# Shaping an antibody against a DUF4397 protein

The target is a DUF4397 domain-containing protein from Actinomycetota.

Target sequence: MTVHDPEDSPAPLPDGSYDVFVVNADDLPTAGGSTTALDLTIVSGEHRAETFALTAPVRLGEPTDLIGLPATLTIDAGAPSVRIDR

Starting antibody Fv, numbered sequentially along each chain: VH: QVQLVQSGGEVKKPGASVKVSCKASGYTFTSYYISWVRQAPGQGLEWMGWINPSDGNTNYEQKFQGRVTMTTDTSTGTAYMELRSLTSDDTAVYYCARDRVVYRGRFSRDVMDVWGQGTTVTVSS VL: DIQLTQSPDSLAVSLGERATINCKSSQSHDPDFIIFVSIAWYQQKPGQPPKLLIYWDSTRASGVPDRFSGSGSGTDFTLTISSLQAEDVAVYYCQQGPGRVFTFGGGTKVDIK

Here is the predicted structure of the unmutated complex.
């Protein structure tokens, strides 16, 4: 999408879809209520075994119910979205 | 010095079209998207769409689909926004802005880091 | 689509006092689909175009004074001006844009009391 590389940034994930699973989940208190911190790992392809963190804008349920769930990470113009596969 | 300079203000009648220009300088024109944002008197900012100068691809906000055309001339480094079938509701200041990619970790988004001075379009009978 | 609601619509603050501006994003209705929101803040002084202040929730753009700070996460985000100066009289807008679509908040007008 972009042709512009930022200074001192780690390489961004290329746009596309990635099969991931939830390695860890925690409740995080915030000023606006509770959110869920997720650790995800990519399960296949060039980026397999890479782990990254994302904090959902809301509480996604009990952390122990989330761990081990498969999900799809989509990168669109650099921006992530996640669909949890239940 | 990065700069966006827009064409002068215009007065139009309902049903007419307007085409606003935005001349870029001080950077590689094809490396950044250009967004168009308008602001009606006393109102907030309303994003209209963007154009990618490198390939001409556009993305228009739903409200403007069918009425707006965004183009570029890469030889002069100029972006254009044409709005058709004007009504009094289209009276506004129209801005172009350069979209810059910013990063956090493995993710990115666009922000509007440089803005033109604005072009006032007045639609009156 | 994510909508942004700013509050208050306007505020008046004495010179040297703190100004606090809030921006709240809407949520996906699908509990299994998560959109990750990040906020940029823009300042628009009377008669001028907007100017980028803050991106990625809390990162100041180049040349922005350190009295401007951004904070928040999830759905609730705040712009703080720690000691209001006369030149800070402006309308402030939050903005997000997952993917290639941009959404602005309605704006918050800051005046001197």
């Amino acid at each position: 999408m972009t042709v512009h590389d930022p200074e001192d940034s780690p390489a961004p994930l290329p746009d596309g879809s990635y099969d991931v699973f939830v390695v860890n989940a925690d409740d995080l208190p915030t000023a606006g209520g509770s959110t869920t911190a997720l650790d995800l790992t990519i399960v296949s392809g060039e980026h397999r075994a890479e782990t990254f963190a994302l904090t959902a804008p809301v509480r996604l349920g009990e952390p122990t119910d989330l761990i081990g769930l498969p999900a799809t990470l989509t990168i669109d113009a650099g921006a992530p979205s996640v669909r949890i596969d239940r | 010095q990065v700069q966006l300079v827009q064409s002068g203000g215009e007065v139009k009648k309902p049903g007419a079209s307007v085409k606003v220009s935005c001349k870029a300088s001080g950077y590689t024109f094809t490396s950044y998207y250009i967004s168009w944002v308008r602001q009606a008197p006393g109102q907030g900012l309303e994003w209209m769409g963007w154009i990618n100068p490198s390939d001409g691809n556009t993305n228009y906000e739903q409200k403007f689909q069918g009425r707006v055309t965004m183009t570029t001339d890469t030889s002069t480094g100029t972006a254009y926004m044409e709005l058709r079938s004007l009504t009094s509701d289209d009276t506004a200041v129209y801005y172009c802005a350069r979209d810059r990619v910013v990063y956090r970790g493995r993710f990115s988004r666009d922000v509007m880091d440089v803005w033109g001075q604005g072009t006032t379009v007045t639609v009156s009978s | 689509d994510i909508q942004l609601t700013q509050s208050p619509d306007s505020l008046a603050v004495s010179l040297g006092e703190r100004a606090t501006i809030n921006c709240k994003s809407s949520q996906s209705h699908d509990p299994d689909f998560i959109i990750f929101v990040s906020i940029a803040w823009y300042q628009q002084k009377p008669g001028q175009p907007p100017k980028l202040l803050i991106y990625w929730d809390s990162t100041r753009a180049s040349g922005v004074p350190d009295r401007f700070s951004g904070s928040g996460s999830g759905t609730d985000f705040t712009l703080t001006i720690s000691s209001l100066q006369a030149e800070d009289v402006a309308v402030y807008y939050c903005q997000q844009g997952p993917g290639r679509v941009f959404t602005f908040g309605g704006g918050t007008k800051v005046d001197i009391k």

All structures and binding outcomes here are computed predictions, with no experiment behind them.

## The light-chain loops and heavy CDR-H3

What happens with light D32E/G99I? Light Asp32, in CDR-L1, forms a salt bridge with target Arg86 and a backbone hydrogen bond with target Ile84, while light Gly99, in CDR-L3, grazes target Asp76, Ala77 and Ala79. Computed binding goes down from the starting design. The glutamate keeps the backbone bond but pairs with target Arg83 instead, and the isoleucine only brushes target Ala79. Losing Arg86 may matter, though either edit could be responsible.

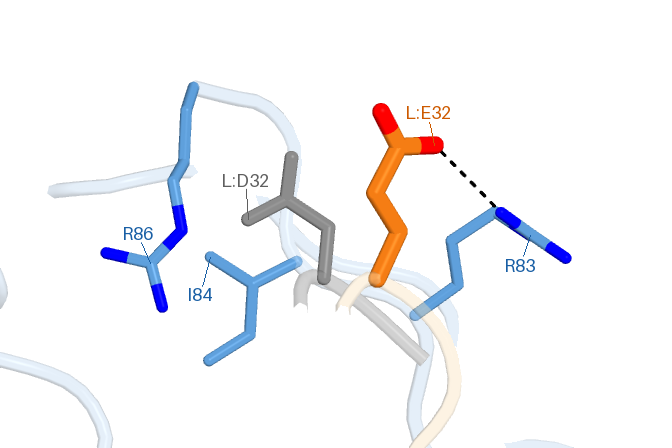
Light D32E is shown with the old side chain in gray, the new one in orange, and target Arg83, Ile84 and Arg86 in blue. These views use one predicted model apiece and draw its polar contacts as dashes; the text goes by what most predictions agree on, which may be fewer bonds.

And light D32A alone, which removes the carboxylate facing target Arg86? This design is predicted to bind more weakly. Only the backbone bond to target Ile84 remains, suggesting that the side chain's polar contact contributes something of its own.

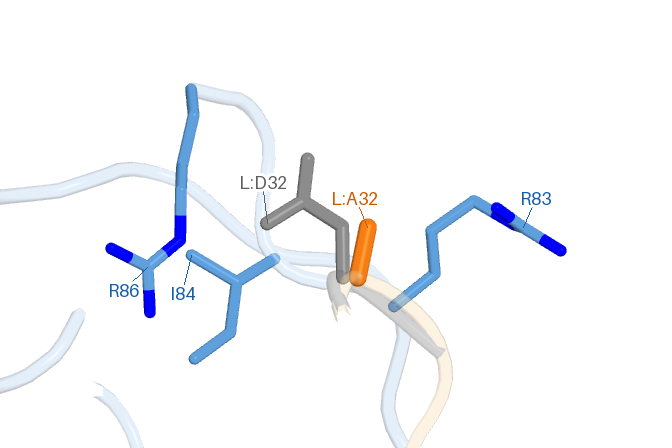
Light D32A appears beside target Arg83, Ile84 and Arg86.

In CDR-H3, heavy Ser108 bonds backbone to backbone with target Gly78, so what does heavy S108F do? Computed binding drops. The phenylalanine keeps that bond and adds packing against target Pro12, Ala77 and Gly78. These contacts do not explain the loss, but they show that touching more of the target is no guarantee of improvement.

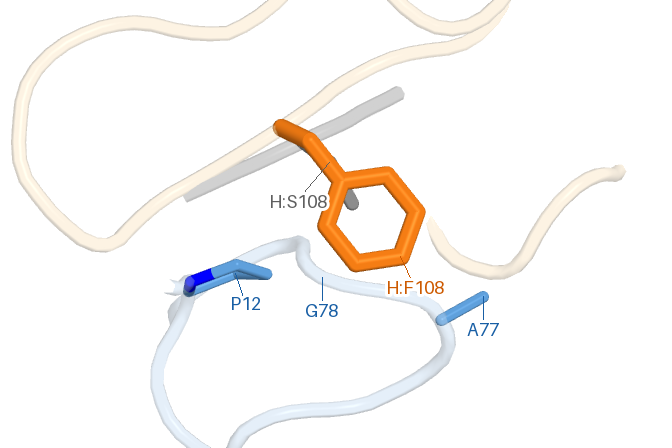
Heavy S108F is drawn with target Pro12, Ala77 and Gly78.

What if light D32G takes away the whole side chain that meets target Arg86? The prediction is weaker binding. As with alanine, the backbone bond to target Ile84 survives and the Arg86 contact disappears. Glycine may also loosen the loop.

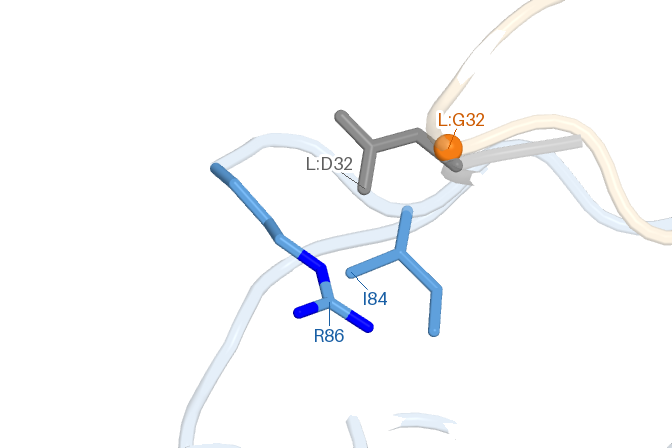
Light D32G is shown near target Ile84 and Arg86.

How does heavy S108D fare, placing a charge where serine bonds to target Gly78? Computed binding goes down. The aspartate rests against target Pro12 without the Gly78 bond, and light Asp30 loses its salt bridge to target Arg83, although new hydrogen bonds appear elsewhere. Taken with the phenylalanine result, this suggests that a small, neutral residue suits the position.

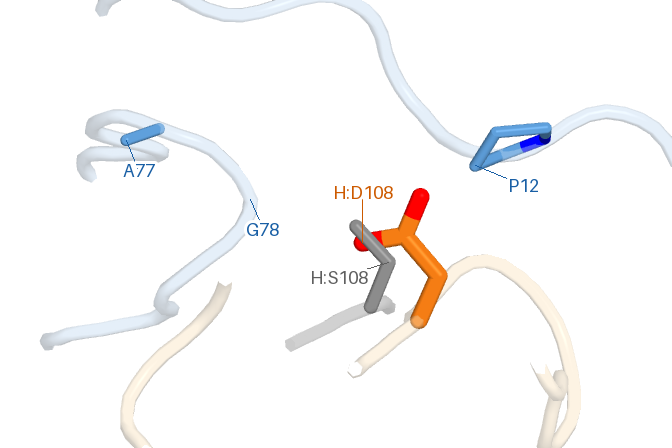
Heavy S108D appears with target Pro12, Ala77 and Gly78.

Heavy Arg106 packs and hydrogen-bonds with target Ala11 and Leu13 and forms a salt bridge with target Glu50. What follows from heavy R106K? Computed binding is about unchanged, and the starting design remains the running best. Lysine gives up Ala11 and reaches target Phe52, while keeping the Leu13 backbone bond and the salt bridge. Either long, positive side chain seems able to serve here.

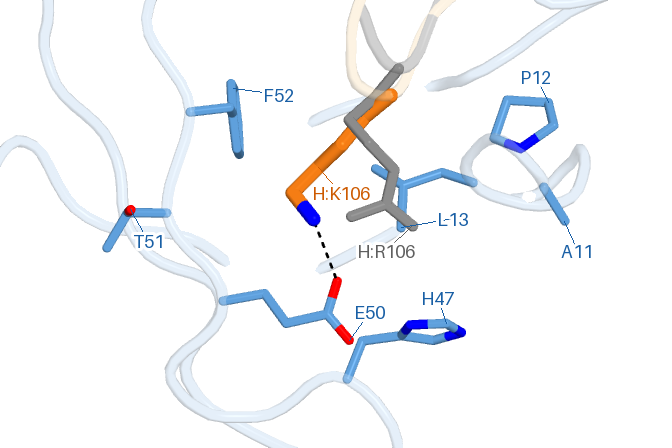
Heavy R106K is shown among target residues including Ala11, Leu13, Glu50 and Phe52.

## Light CDR-L1 along the target's strands

What comes of light F36D, where the original ring lies against target Leu54, Thr55, Ala56, Pro80, Ser81 and Val82? The design is predicted to bind far more weakly. Of that patch, aspartate touches only Leu54. A short, charged group is probably a poor cover for this broad, largely nonpolar surface.

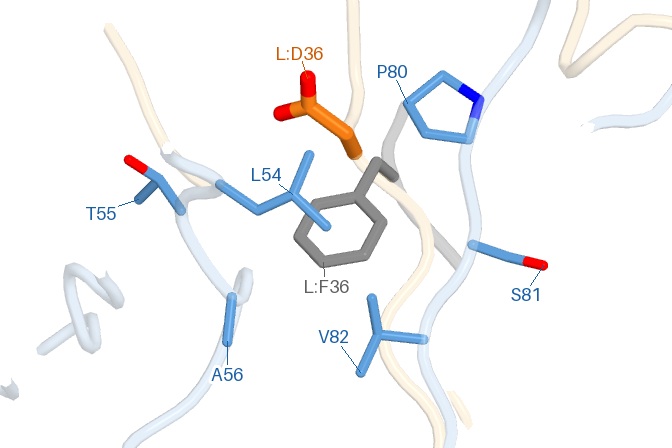
Light F36D is drawn with target Leu54 to Ala56 and Pro80 to Val82.

And light D32N, which turns the carboxylate paired with target Arg86 into a neutral amide? Computed binding goes up, making this design the running best. Asparagine keeps the backbone bond to target Ile84, stays against Arg86 and hydrogen-bonds to it. The likely lesson is that a compact polar partner matters more here than a negative charge, though the contacts leave the amide's advantage unexplained.

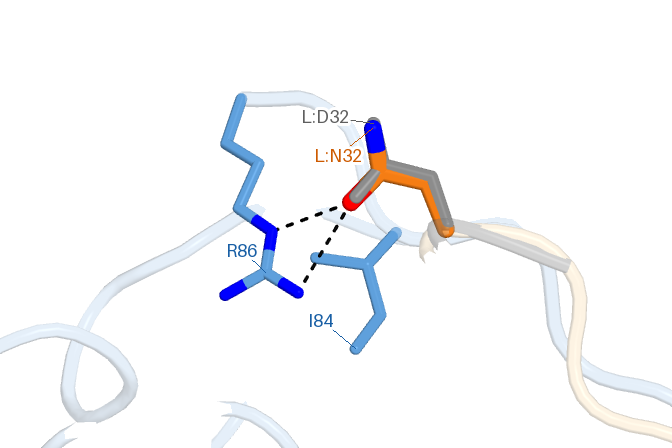
Light D32N appears beside target Ile84 and Arg86.

From there, what does light N32Y/F33W do? It replaces the asparagine bonded to target Arg86 and the phenylalanine resting on target Ser81 and Arg83. Computed binding falls sharply. Tyrosine touches both arginines without the hydrogen bond to Arg86, and tryptophan loses Ser81. The larger rings may fit poorly, but their separate effects are unknown.

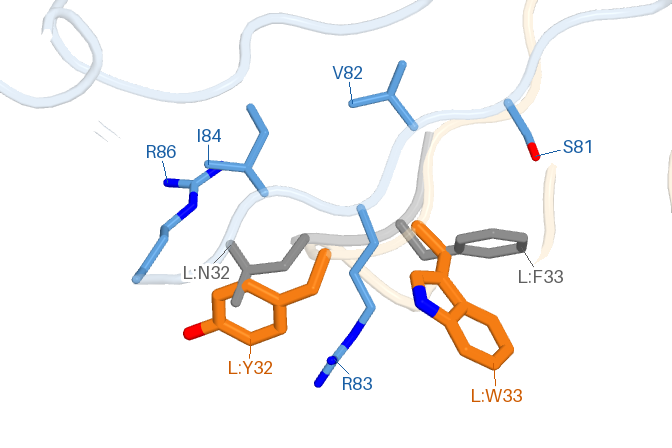
Light N32Y/F33W is shown with target Ser81 to Ile84 and Arg86.

## The edges of the interface

Heavy Tyr103 leans on target Pro12, and light Arg100 forms a salt bridge with target Asp76. Where does heavy Y103N/light R100V lead? Predicted binding stays about level, and neither edit is kept. The asparagine still meets Pro12, while the valine scarcely reaches Asp76. Neither the ring nor the salt bridge looks essential, unless the edits offset each other.

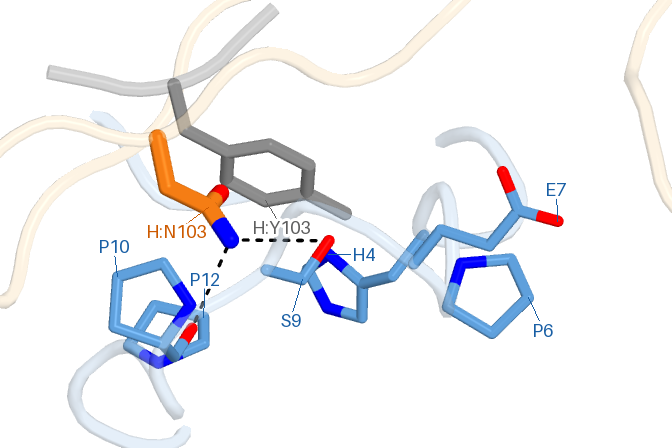
Heavy Y103N is drawn near target residues including His4, Ser9 and Pro12.

What about heavy D110R, reversing the charge of a CDR-H3 residue with no lasting target contact? This design is predicted to bind more tightly and becomes the running best. The arginine merely skims target Ala77, but heavy Tyr103 gains contact with target Thr2 and Val3, and heavy Arg104 with target Asp8. The benefit may be indirect, through loop shape or attraction to an acidic target.

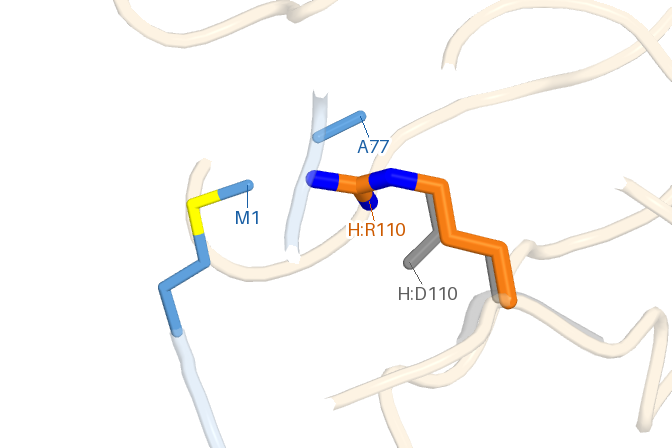
Heavy D110R appears with target Met1 and Ala77.

What results when light I35V shortens an isoleucine that only brushes target Pro57? Computed binding holds roughly steady, so isoleucine stays. Valine makes the same faint contact, which suggests that the extra carbon does little at the interface.

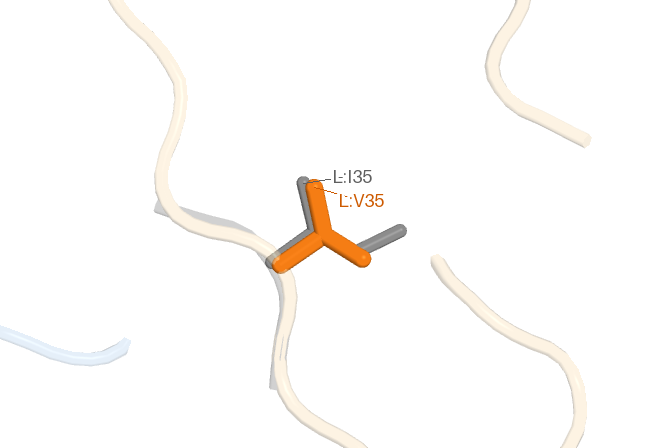
Light I35V is shown with no target residue near enough to draw.

## Heavy CDR-H3 and light CDR-L1 on the strands

How does heavy R106Y/light F33L turn out? The arginine contacts target Pro10, Ala11 and Leu13 and pairs with target Glu50, while the phenylalanine covers target Ser81 and Arg83. Computed binding goes down. Tyrosine trades the salt bridge for a hydrogen bond to Glu50 and loses the Ala11 bond, and leucine lets go of Ser81. Since lysine manages without Ala11, the lost charge is a plausible cause, but so is the light-chain edit.

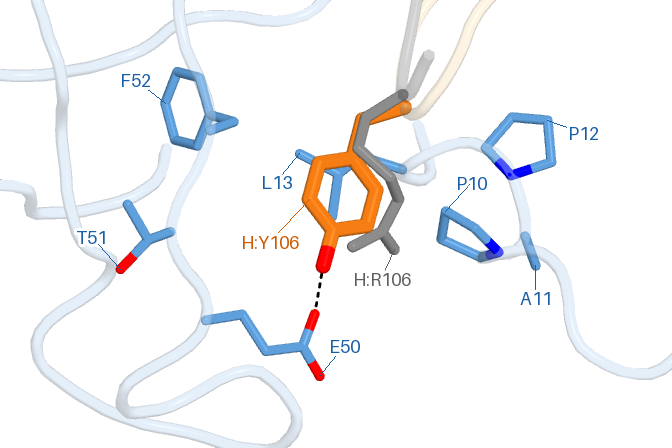
Heavy R106Y is drawn with target Pro10 to Leu13 and Glu50 to Phe52.

Heavy Phe107 sits against target Phe52, Leu54, Ile75 and Pro80, and light Phe36 spans the adjoining patch. What happens with heavy F107V/light F36L? The design is predicted to bind much more weakly. Valine retains Phe52 and Pro80, and leucine only Pro80. The smaller side chains probably leave nonpolar surface uncovered, though this design cannot divide the cost between them.

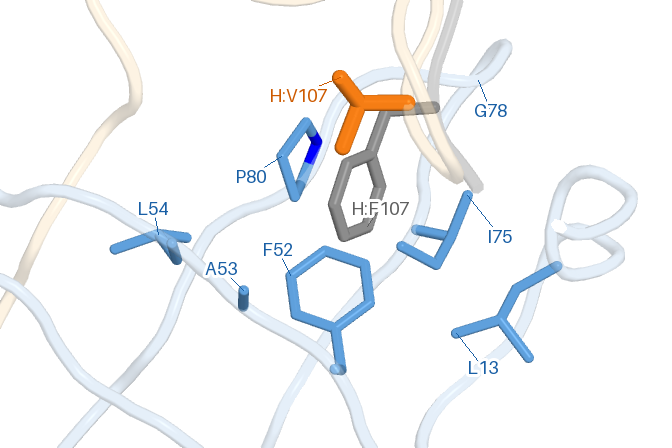
Heavy F107V appears among target residues including Phe52, Leu54, Ile75 and Pro80.

What, then, of light F36L alone, replacing the ring that covers target Leu54 to Ala56 and Pro80 to Val82? Computed binding again drops steeply. Leucine reaches only Leu54 and Pro80. With aspartate and leucine both so costly, the position seems to need the ring's breadth as well as its hydrophobicity. The cost of heavy F107V itself remains unknown.

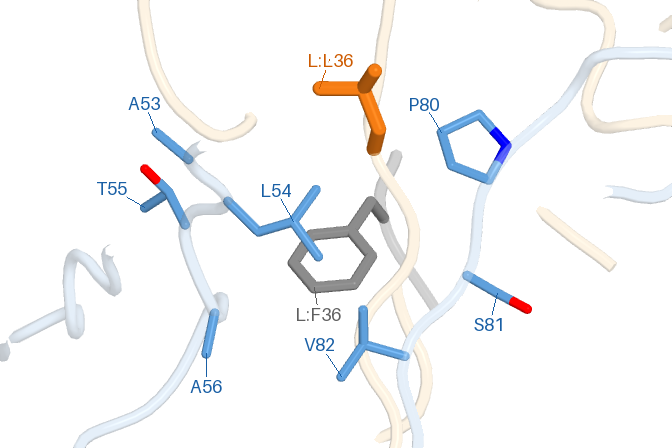
Light F36L is shown with target Ala53 to Ala56 and Pro80 to Val82.

## Heavy CDR-H1 and light CDR-L3

In the running best, heavy Tyr33 has no stable target contact and light Gly97 just grazes target Ala79. What does heavy Y33D/light G97Q bring? The design is predicted to bind more tightly, and both edits are kept. The glutamine hydrogen-bonds to the backbone of target Ala77, while the aspartate makes no lasting contact. Elsewhere, heavy Trp50 meets target Ala77, heavy Phe107 reaches target Leu73, and light Val37 settles against target Pro57. The new hydrogen bond is a plausible contributor, but neither edit is tested alone.

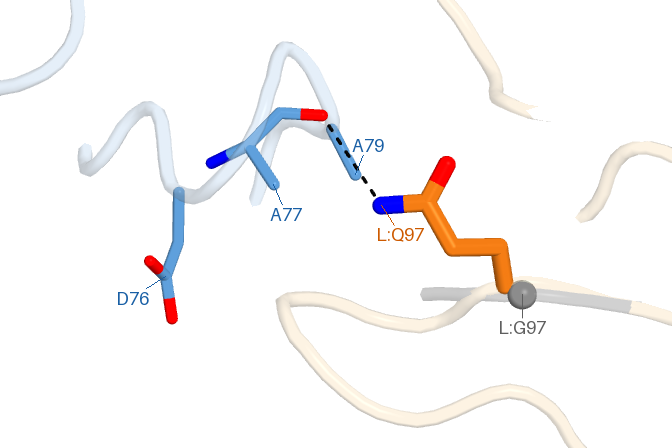
Light G97Q is drawn beside target Asp76, Ala77 and Ala79.

## The whole interface

The overall best design carries heavy Y33D/D110R and light D32N/G97Q. It is predicted to bind far more tightly than the start, with a confidently modelled interface.

Final sequence: VH: QVQLVQSGGEVKKPGASVKVSCKASGYTFTSYDISWVRQAPGQGLEWMGWINPSDGNTNYEQKFQGRVTMTTDTSTGTAYMELRSLTSDDTAVYYCARDRVVYRGRFSRRVMDVWGQGTTVTVSS VL: DIQLTQSPDSLAVSLGERATINCKSSQSHDPNFIIFVSIAWYQQKPGQPPKLLIYWDSTRASGVPDRFSGSGSGTDFTLTISSLQAEDVAVYYCQQQPGRVFTFGGGTKVDIK

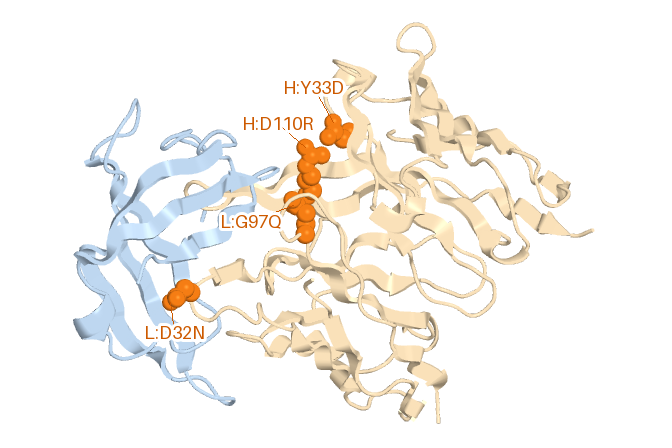
The whole final complex shows the target in pale blue, the binder in pale orange and the changed side chains as orange spheres.

So what does this target want? The predictions favor a broad aromatic ring at light 36, flanked by heavy Phe107 and light Ile34, covering the nonpolar surface around target Leu54, Pro80 and Val82. Backbone hydrogen bonds hold light CDR-L1 to target Val82 and Ile84, and heavy CDR-H3 to target Leu13 and Gly78.

Around that core, they favor asparagine at light 32 facing target Arg86, arginine or lysine at heavy 106 facing target Glu50, a small serine at heavy 108, and arginine over aspartate at heavy 110. Glutamine at light 97 is supported only together with aspartate at heavy 33. They argue against shrinking light Phe36, giving up the polar contact with target Arg86, and adding bulk or negative charge at heavy 108.